Biochemist: The target is the regulatory subunit of acetolactate synthase 2 from Gammaproteobacteria: MQQYQLVITANRRPETLERLLRVVRHRGFEVISLHSETQEKTLHLQLKVQSEREVELLINQLVKLPDVLDLH

The starting nanobody, numbered sequentially, is: QVQLQESGGGLVQAGGSLRLSCAASGNTDNIGIMGWYRQAPGKEREFVASITRSGNTYYADSVKGRFTISRDNAKNTVYLQMNSLKPEDTAVYYCAVNVALLSDSDEPSHYWGQGTQVTVSS

A model of the two together, with the target as the first chain:
Amino acid sequence: MQQYQLVITANRRPETLERLLRVVRHRGFEVISLHSETQEKTLHLQLKVQSEREVELLINQLVKLPDVLDLH
Amino acid sequence: QVQLQESGGGLVQAGGSLRLSCAASGNTDNIGIMGWYRQAPGKEREFVASITRSGNTYYADSVKGRFTISRDNAKNTVYLQMNSLKPEDTAVYYCAVNVALLSDSDEPSHYWGQGTQVTVSS
Repeated sequence: MQQYQLVITANRRPETLERLLRVVRHRGFEVISLHSETQEKTLHLQLKVQSEREVELLINQLVKLPDVLDLH
Repeated sequence: QVQLQESGGGLVQAGGSLRLSCAASGNTDNIGIMGWYRQAPGKEREFVASITRSGNTYYADSVKGRFTISRDNAKNTVYLQMNSLKPEDTAVYYCAVNVALLSDSDEPSHYWGQGTQVTVSS
């Protein structure tokens, strides 16, 4: 069981945060902490997640999402 | 409104190399993630590689170590260097970009190119 920190920048739509969290859950990752801020038209999300799965599996799904602008 | 033009596809023998290019035009100041996807006949479109605005790269397992994505932010162009090509890499390759939305518009945040054919013969 390993923990990972992700920092995501995305377009600020009403559904964006929920969509991101759905992908996290669907890929078998547990959210341990979450901090989000909105700034003008962008959402800045700091996630700490935990799983037995490799984080690359989650990252590859997140970078496919239409409103995601950056991820590290 | 971003337009994408892929180039560099073609026919190549197995073991060979190709370099795909995708030039973005239009409102390019707000391009975020740029990426490549592919679709083989009878299969769903699949992720190949992406590169973020800050330069982080991500690859599908099937192409790691063989493909390299890069971008030139001054030219708003993303590249896919494909080495050690295999017949299973045969597909139409699509460029895609995500853009930052600066207004409360209904405009898309995700744009696709028309695709370029890559055929790898044995």

Structural biologist: All structures and binding effects here come from computation, not measurement.

Biochemist: In the nanobody's CDR3, Asp104 forms a salt bridge with target Lys41. Is aspartate 104 to phenylalanine a predicted upgrade?

Structural biologist: No, it's a sideways move, so Asp104 stays. The ring rests against target Arg12 and Lys41, perhaps offsetting the lost charge pair.

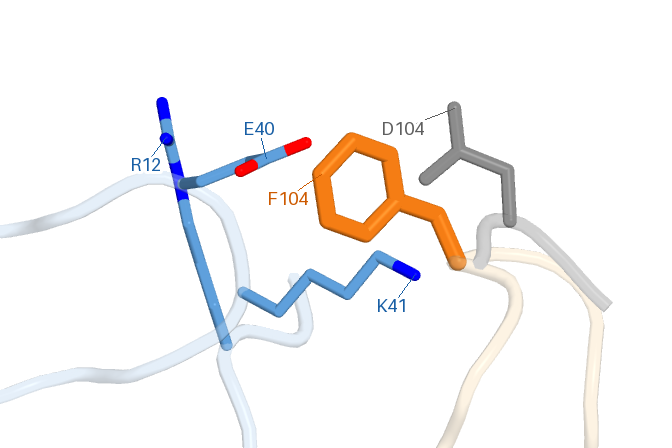
Aspartate 104 to phenylalanine near target Arg12 and Lys41, with the old side chain gray, the new orange and the target blue. Throughout, dashed lines are the polar contacts of just the one model drawn; the discussion ignores those that don't recur across predictions.

Biochemist: CDR2's Asn56 grazes target Leu71 and His72, while CDR3's Asn98 hydrogen-bonds to the backbone of target Leu65, Pro66 and Val68. Do asparagine 56 to leucine and asparagine 98 to isoleucine improve binding?

Structural biologist: No, predicted binding worsens, and no reliable pose emerges. Neither new side chain can hydrogen-bond, which may matter, but their effects can't be separated here.

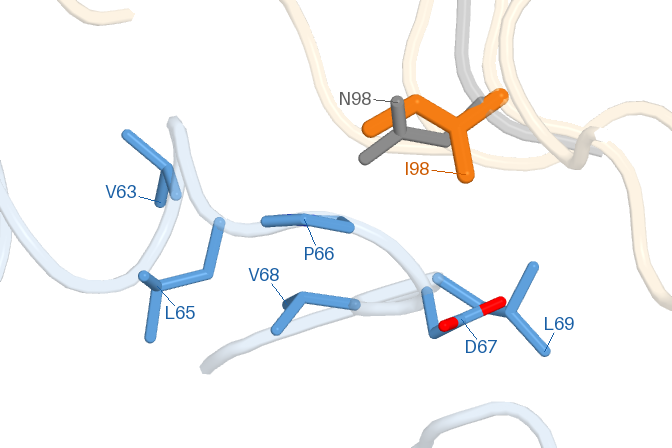
Asparagine 98 to isoleucine near target Leu65, Pro66 and Val68.

Biochemist: CDR1's Gly32 hardly reaches target Leu69. Would glycine 32 to alanine be a step backward?

Structural biologist: No, a predicted step forward, and it becomes the running best. The added methyl meets Leu69, probably supplying a useful hydrophobic contact, although binder Ile33 loses touch with target Asp70.

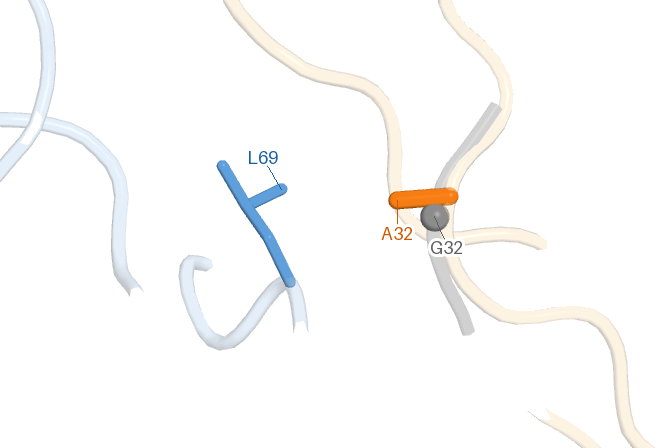
Glycine 32 to alanine beside target Leu69.

Biochemist: In CDR3, Ala100 sits against target Leu69 and Leu102 brushes target Lys41. Is alanine 100 to tryptophan with leucine 102 to tyrosine an upgrade?

Structural biologist: No, it's a predicted downgrade. Trp100 reaches target Thr42 as well as Leu69, and Tyr102 remains peripheral. The contacts don't explain the loss.

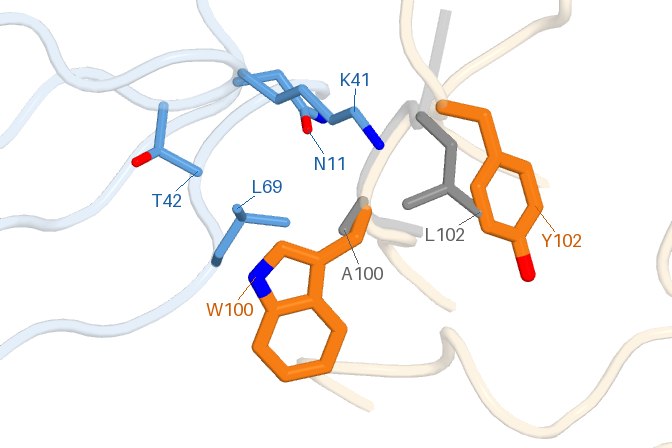
Alanine 100 to tryptophan and leucine 102 to tyrosine near target Lys41, Thr42 and Leu69.

Biochemist: Binder Ile33 contacts target Val68 and Leu69. CDR2's Tyr58 covers target Ile59, Val63 and Leu71, hydrogen-bonding to Leu71's backbone. Do isoleucine 33 to tyrosine and tyrosine 58 to glutamate improve binding?

Structural biologist: No, predicted binding is far worse, with no dependable pose. Crowding at 33 or a charge against the hydrophobic patch could be responsible.

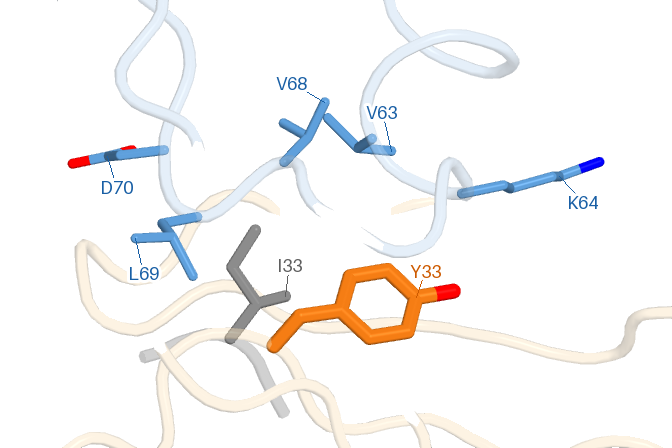
Isoleucine 33 to tyrosine near target Val68 and Leu69.

Biochemist: CDR2's Ser50 only skims target Val63. Would serine 50 to aspartate set the binder back?

Structural biologist: Yes, predicted binding worsens sharply. Aspartate presses against Val63, probably putting a larger, charged group in a tight, nonpolar spot.

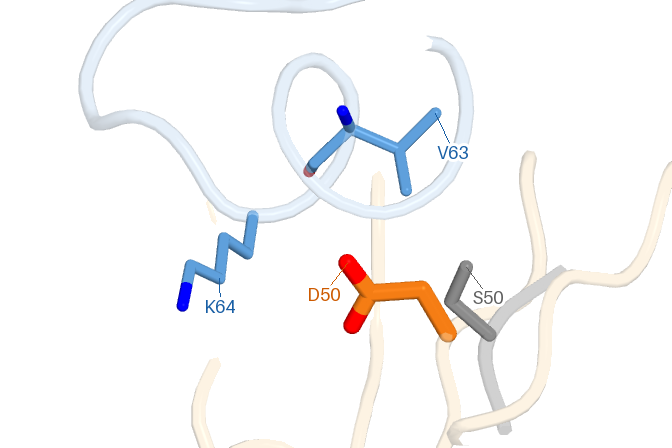
Serine 50 to aspartate near target Val63 and Lys64.

Biochemist: Binder Asn98 bonds to the target backbone and leans on Pro66. Is asparagine 98 to tyrosine an upgrade?

Structural biologist: No, it's a large predicted downgrade, without a trustworthy pose. The ring probably can't reproduce the small amide's fit against that loop.

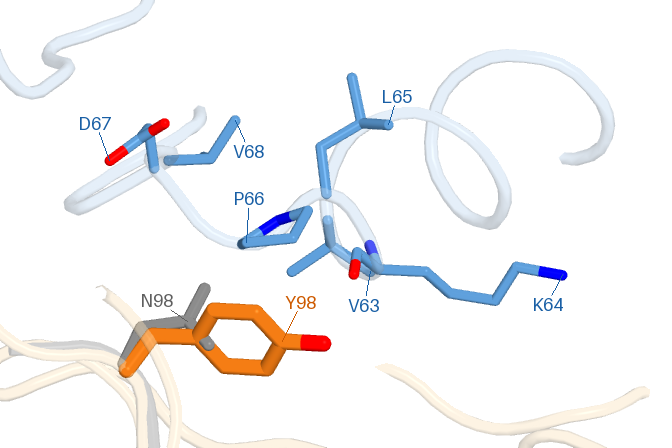
Asparagine 98 to tyrosine, overlaid on the earlier pose, near target Leu65, Pro66 and Val68.

Biochemist: In CDR3, Leu102 brushes target Lys41 and Ser105 has no consistent contact. Do leucine 102 to arginine and serine 105 to tyrosine improve binding?

Structural biologist: Yes, the predictions make this the running best. Arg102 stays marginal, while Tyr105 lies against target Arg12 and Arg13, its backbone bonding to Arg13. Aromatic rings suit arginine's flat, charged group, though this variant can't assign the credit.

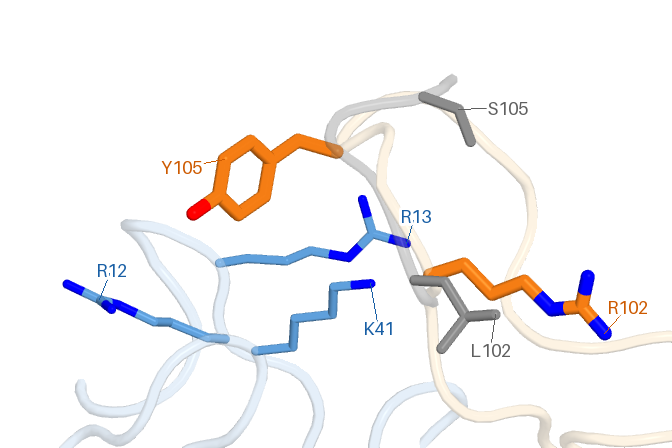
Serine 105 to tyrosine and leucine 102 to arginine near target Arg12, Arg13 and Lys41, with the old binder overlaid on the new pose.

Biochemist: CDR2's Thr52 now only grazes target Asp70 and Leu71. Would threonine 52 to serine be a step backward?

Structural biologist: No, a predicted step forward, and we keep it. Ser52 hydrogen-bonds to Asp70, and binder Ser54, Asn56 and Tyr58 join in. Removing the methyl may let these donors gather around the carboxylate.

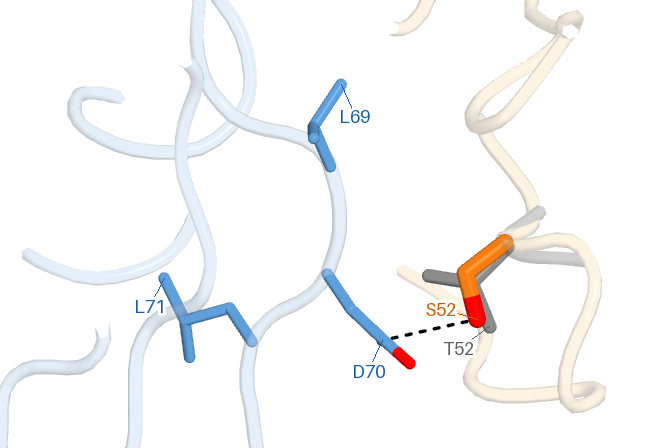
Threonine 52 to serine beside target Asp70 and Leu71.

Biochemist: Binder Ser50 still skims target Val63. Is serine 50 to tyrosine an upgrade over the running best?

Structural biologist: No, it's a steep predicted downgrade. Tyrosine contacts Val63 and bonds to target Leu71's backbone, but binder Tyr58 and Tyr59 lose hydrogen bonds to target Asp70 and Asn60, respectively. As with aspartate, space seems limiting.

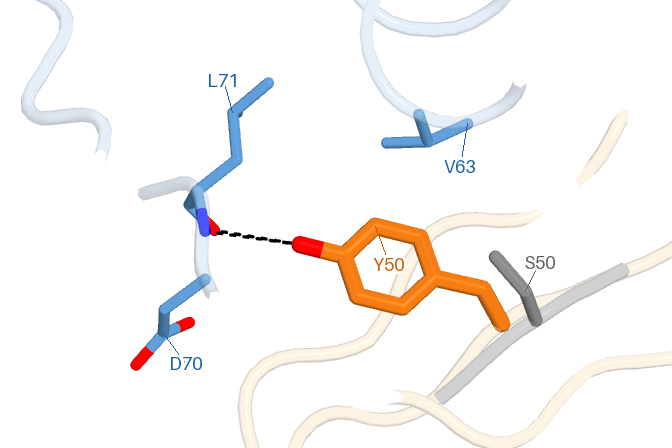
Serine 50 to tyrosine near target Val63, Asp70 and Leu71.

Biochemist: In CDR2, Ser52 bonds to target Asp70, and Tyr59's backbone to target Asn60. Do serine 52 to tyrosine and tyrosine 59 to phenylalanine improve binding?

Structural biologist: No, they make predicted binding much worse. Tyr52 lies against target Asp70 and Leu71, but binder positions 52, 54 and 59 lose their hydrogen bonds, and framework contacts loosen. Bulk at 52 is plausible as a cause, though it isn't isolated.

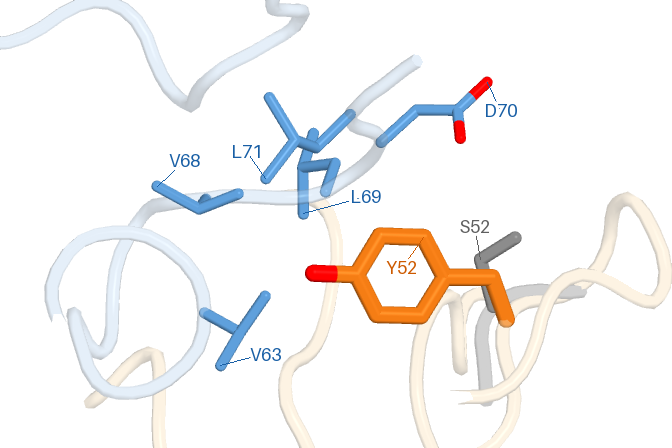
Serine 52 to tyrosine near target Asp70 and Leu71.

Biochemist: Binder Asn98 now bonds to the backbone of target Leu65 and Val68. Would asparagine 98 to isoleucine alone be a step backward?

Structural biologist: Yes, predicted binding worsens. Isoleucine keeps the contact with target Pro66 but loses both hydrogen bonds, probably leaving backbone groups unsatisfied.

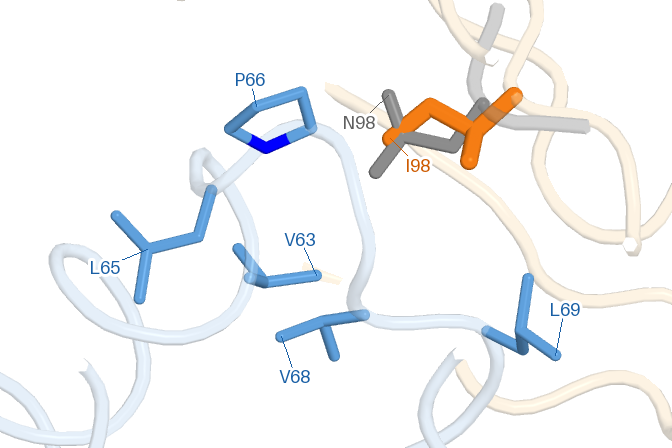
Asparagine 98 to isoleucine beside target Leu65, Pro66 and Val68.

Biochemist: Binder Ile33 nestles against target Val68 and Leu69. Is isoleucine 33 to tryptophan an upgrade?

Structural biologist: No, it's a major predicted downgrade. Tryptophan makes only glancing contacts, and framework Tyr37 and Phe47 lose contacts with the target helix. The large ring may prop the surfaces apart.

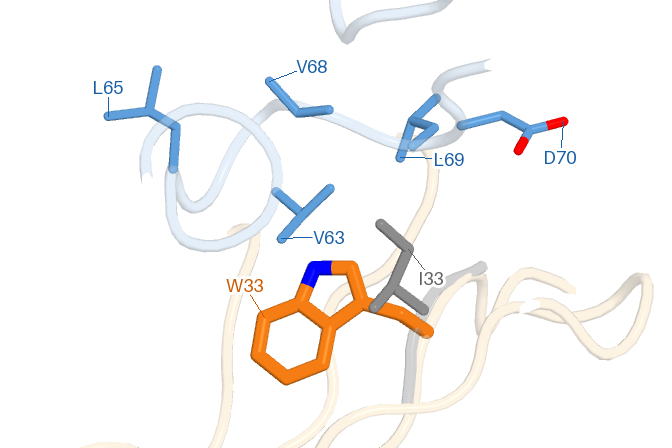
Isoleucine 33 to tryptophan near target Val63, Leu65 and Val68.

Biochemist: Binder Arg102 hardly touches target Lys41. Does the reversion, arginine 102 to leucine, improve binding?

Structural biologist: No, it's predicted to be roughly neutral, so Arg102 stays. Leucine is equally marginal, which suggests Tyr105 supplied the earlier gain.

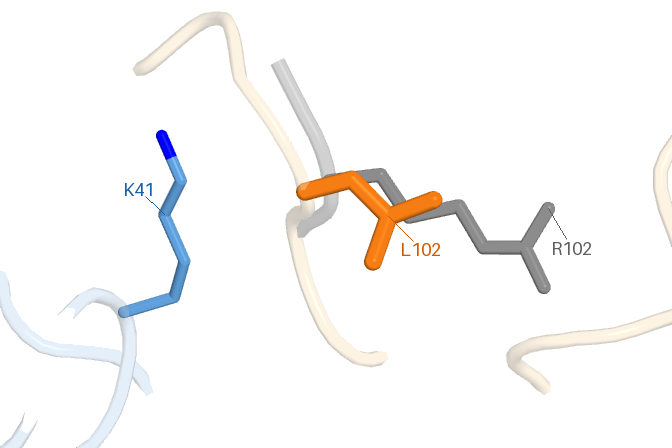
Arginine 102 to leucine near target Lys41.

Biochemist: In CDR3, Ala100 contacts target Leu69 and Pro108 grazes target Arg13. Would alanine 100 to threonine with proline 108 to isoleucine be a step backward?

Structural biologist: No, in the predictions it's more like standing still. Thr100 keeps the Leu69 contact, Ile108 has no stable partner, and binder Asp104 regains its salt bridge. Modest growth at 100 seems tolerated.

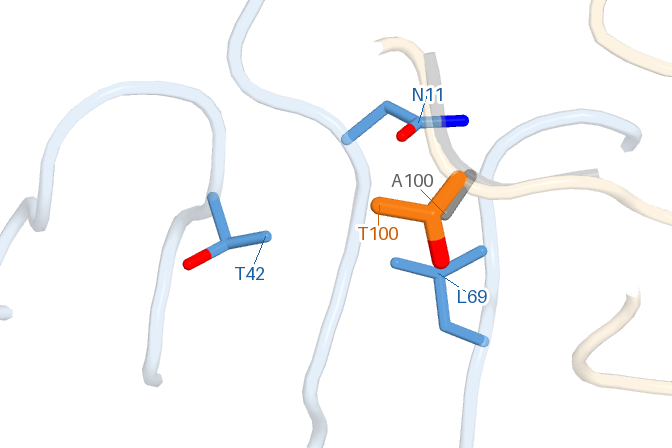
Alanine 100 to threonine near target Asn11, Thr42 and Leu69.

Biochemist: CDR3's Leu101 rests on target Asn11 and bonds to it through its backbone, and Pro108 still grazes target Arg13. Is leucine 101 to valine with proline 108 to isoleucine an upgrade?

Structural biologist: No, it's a predicted sideways move. Valine preserves both Asn11 interactions and Ile108 makes no lasting contact, so little of importance seems to change.

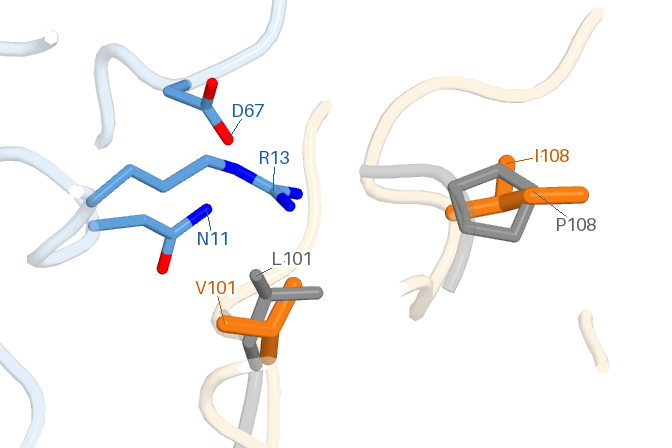
Leucine 101 to valine and proline 108 to isoleucine near target Asn11 and Arg13.

Biochemist: CDR3's Ser103 just brushes target Lys41. Does serine 103 to histidine improve binding?

Structural biologist: No, the predicted effect is roughly neutral. Histidine is no more engaged, probably because this position lies at the interface's edge.

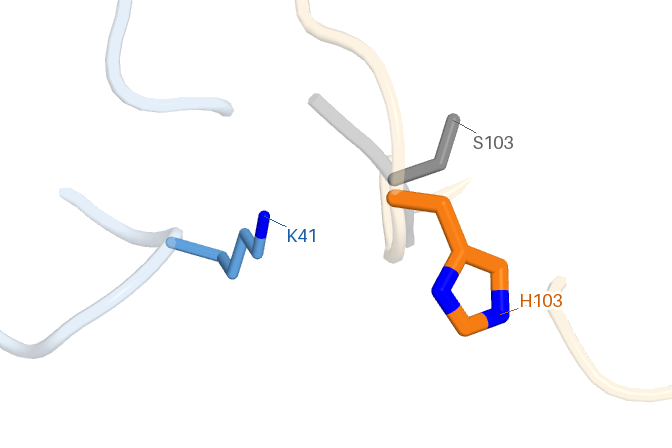
Serine 103 to histidine near target Lys41.

Biochemist: Binder Asn98 has its two bonds to the target backbone, and both it and CDR3's His110 touch target Pro66. Would asparagine 98 to arginine with histidine 110 to valine be a step backward?

Structural biologist: Yes, predicted binding worsens. Both still touch Pro66, and arginine adds bonds to the backbone of target Val63 and Lys64. Yet binder Ile33, Tyr37 and Phe47 each lose a contact. The longer side chain may displace them, though Val110 could contribute.

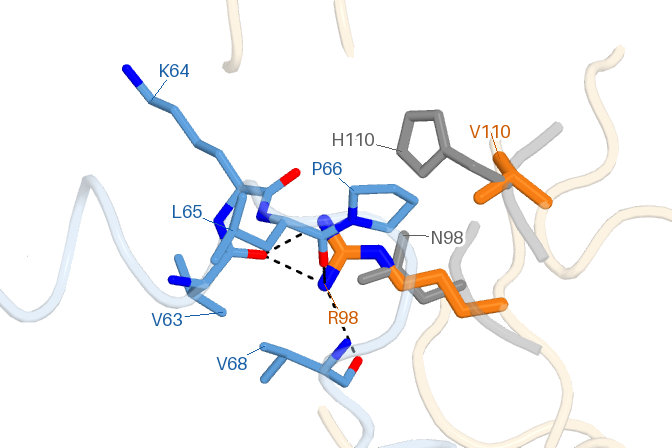
Asparagine 98 to arginine and histidine 110 to valine near the target stretch from Val63 to Val68.

Biochemist: Binder Leu101 holds target Asn11 through packing and a backbone bond. Is leucine 101 to arginine an upgrade?

Structural biologist: No, it's a sideways move in the predictions. Both interactions persist despite a like charge near target Arg13. A backbone bond needs no particular side chain, which may explain the tolerance.

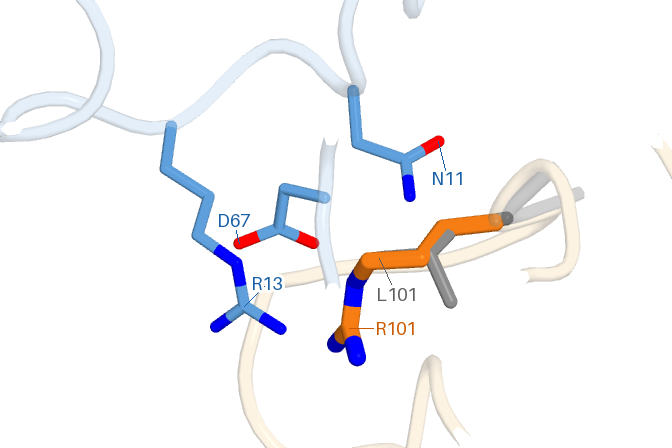
Leucine 101 to arginine near target Asn11 and Arg13.

Biochemist: Which design is best overall?

Structural biologist: The one carrying glycine 32 to alanine, threonine 52 to serine, leucine 102 to arginine and serine 105 to tyrosine. Its predicted binding is far better than the start's, with a confidently modelled interface: QVQLQESGGGLVQAGGSLRLSCAASGNTDNIAIMGWYRQAPGKEREFVASISRSGNTYYADSVKGRFTISRDNAKNTVYLQMNSLKPEDTAVYYCAVNVALRSDYDEPSHYWGQGTQVTVSS

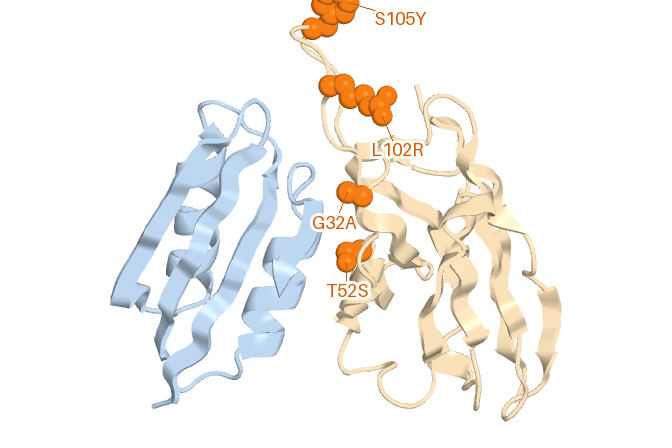
The final complex, with the target pale blue, the binder pale orange and the mutated side chains as orange spheres.

Biochemist: What does this target want from a binder?

Structural biologist: The predictions favor compact hydrophobic residues on target Val68 and Leu69, supplied by binder Ala32, Ile33 and Ala100. Binder aromatics Tyr37, Phe47 and Tyr58 cover the target helix from Ile59 to Lys64. Target Asp70 is best served by a cluster of hydrogen-bond donors, binder Ser52, Ser54, Asn56 and Tyr58, and the target backbone around Pro66 by the small amide of binder Asn98.

Binder Tyr105 near the target's arginines appears helpful, although its contacts aren't consistent in the final model. Binder positions 101 to 104 and 108 look fairly tolerant. The predictions argue against large rings at 33 or 52, enlarging Ser50 and replacing Asn98. Extra contacts from one side chain tend not to pay when its neighbors lose theirs.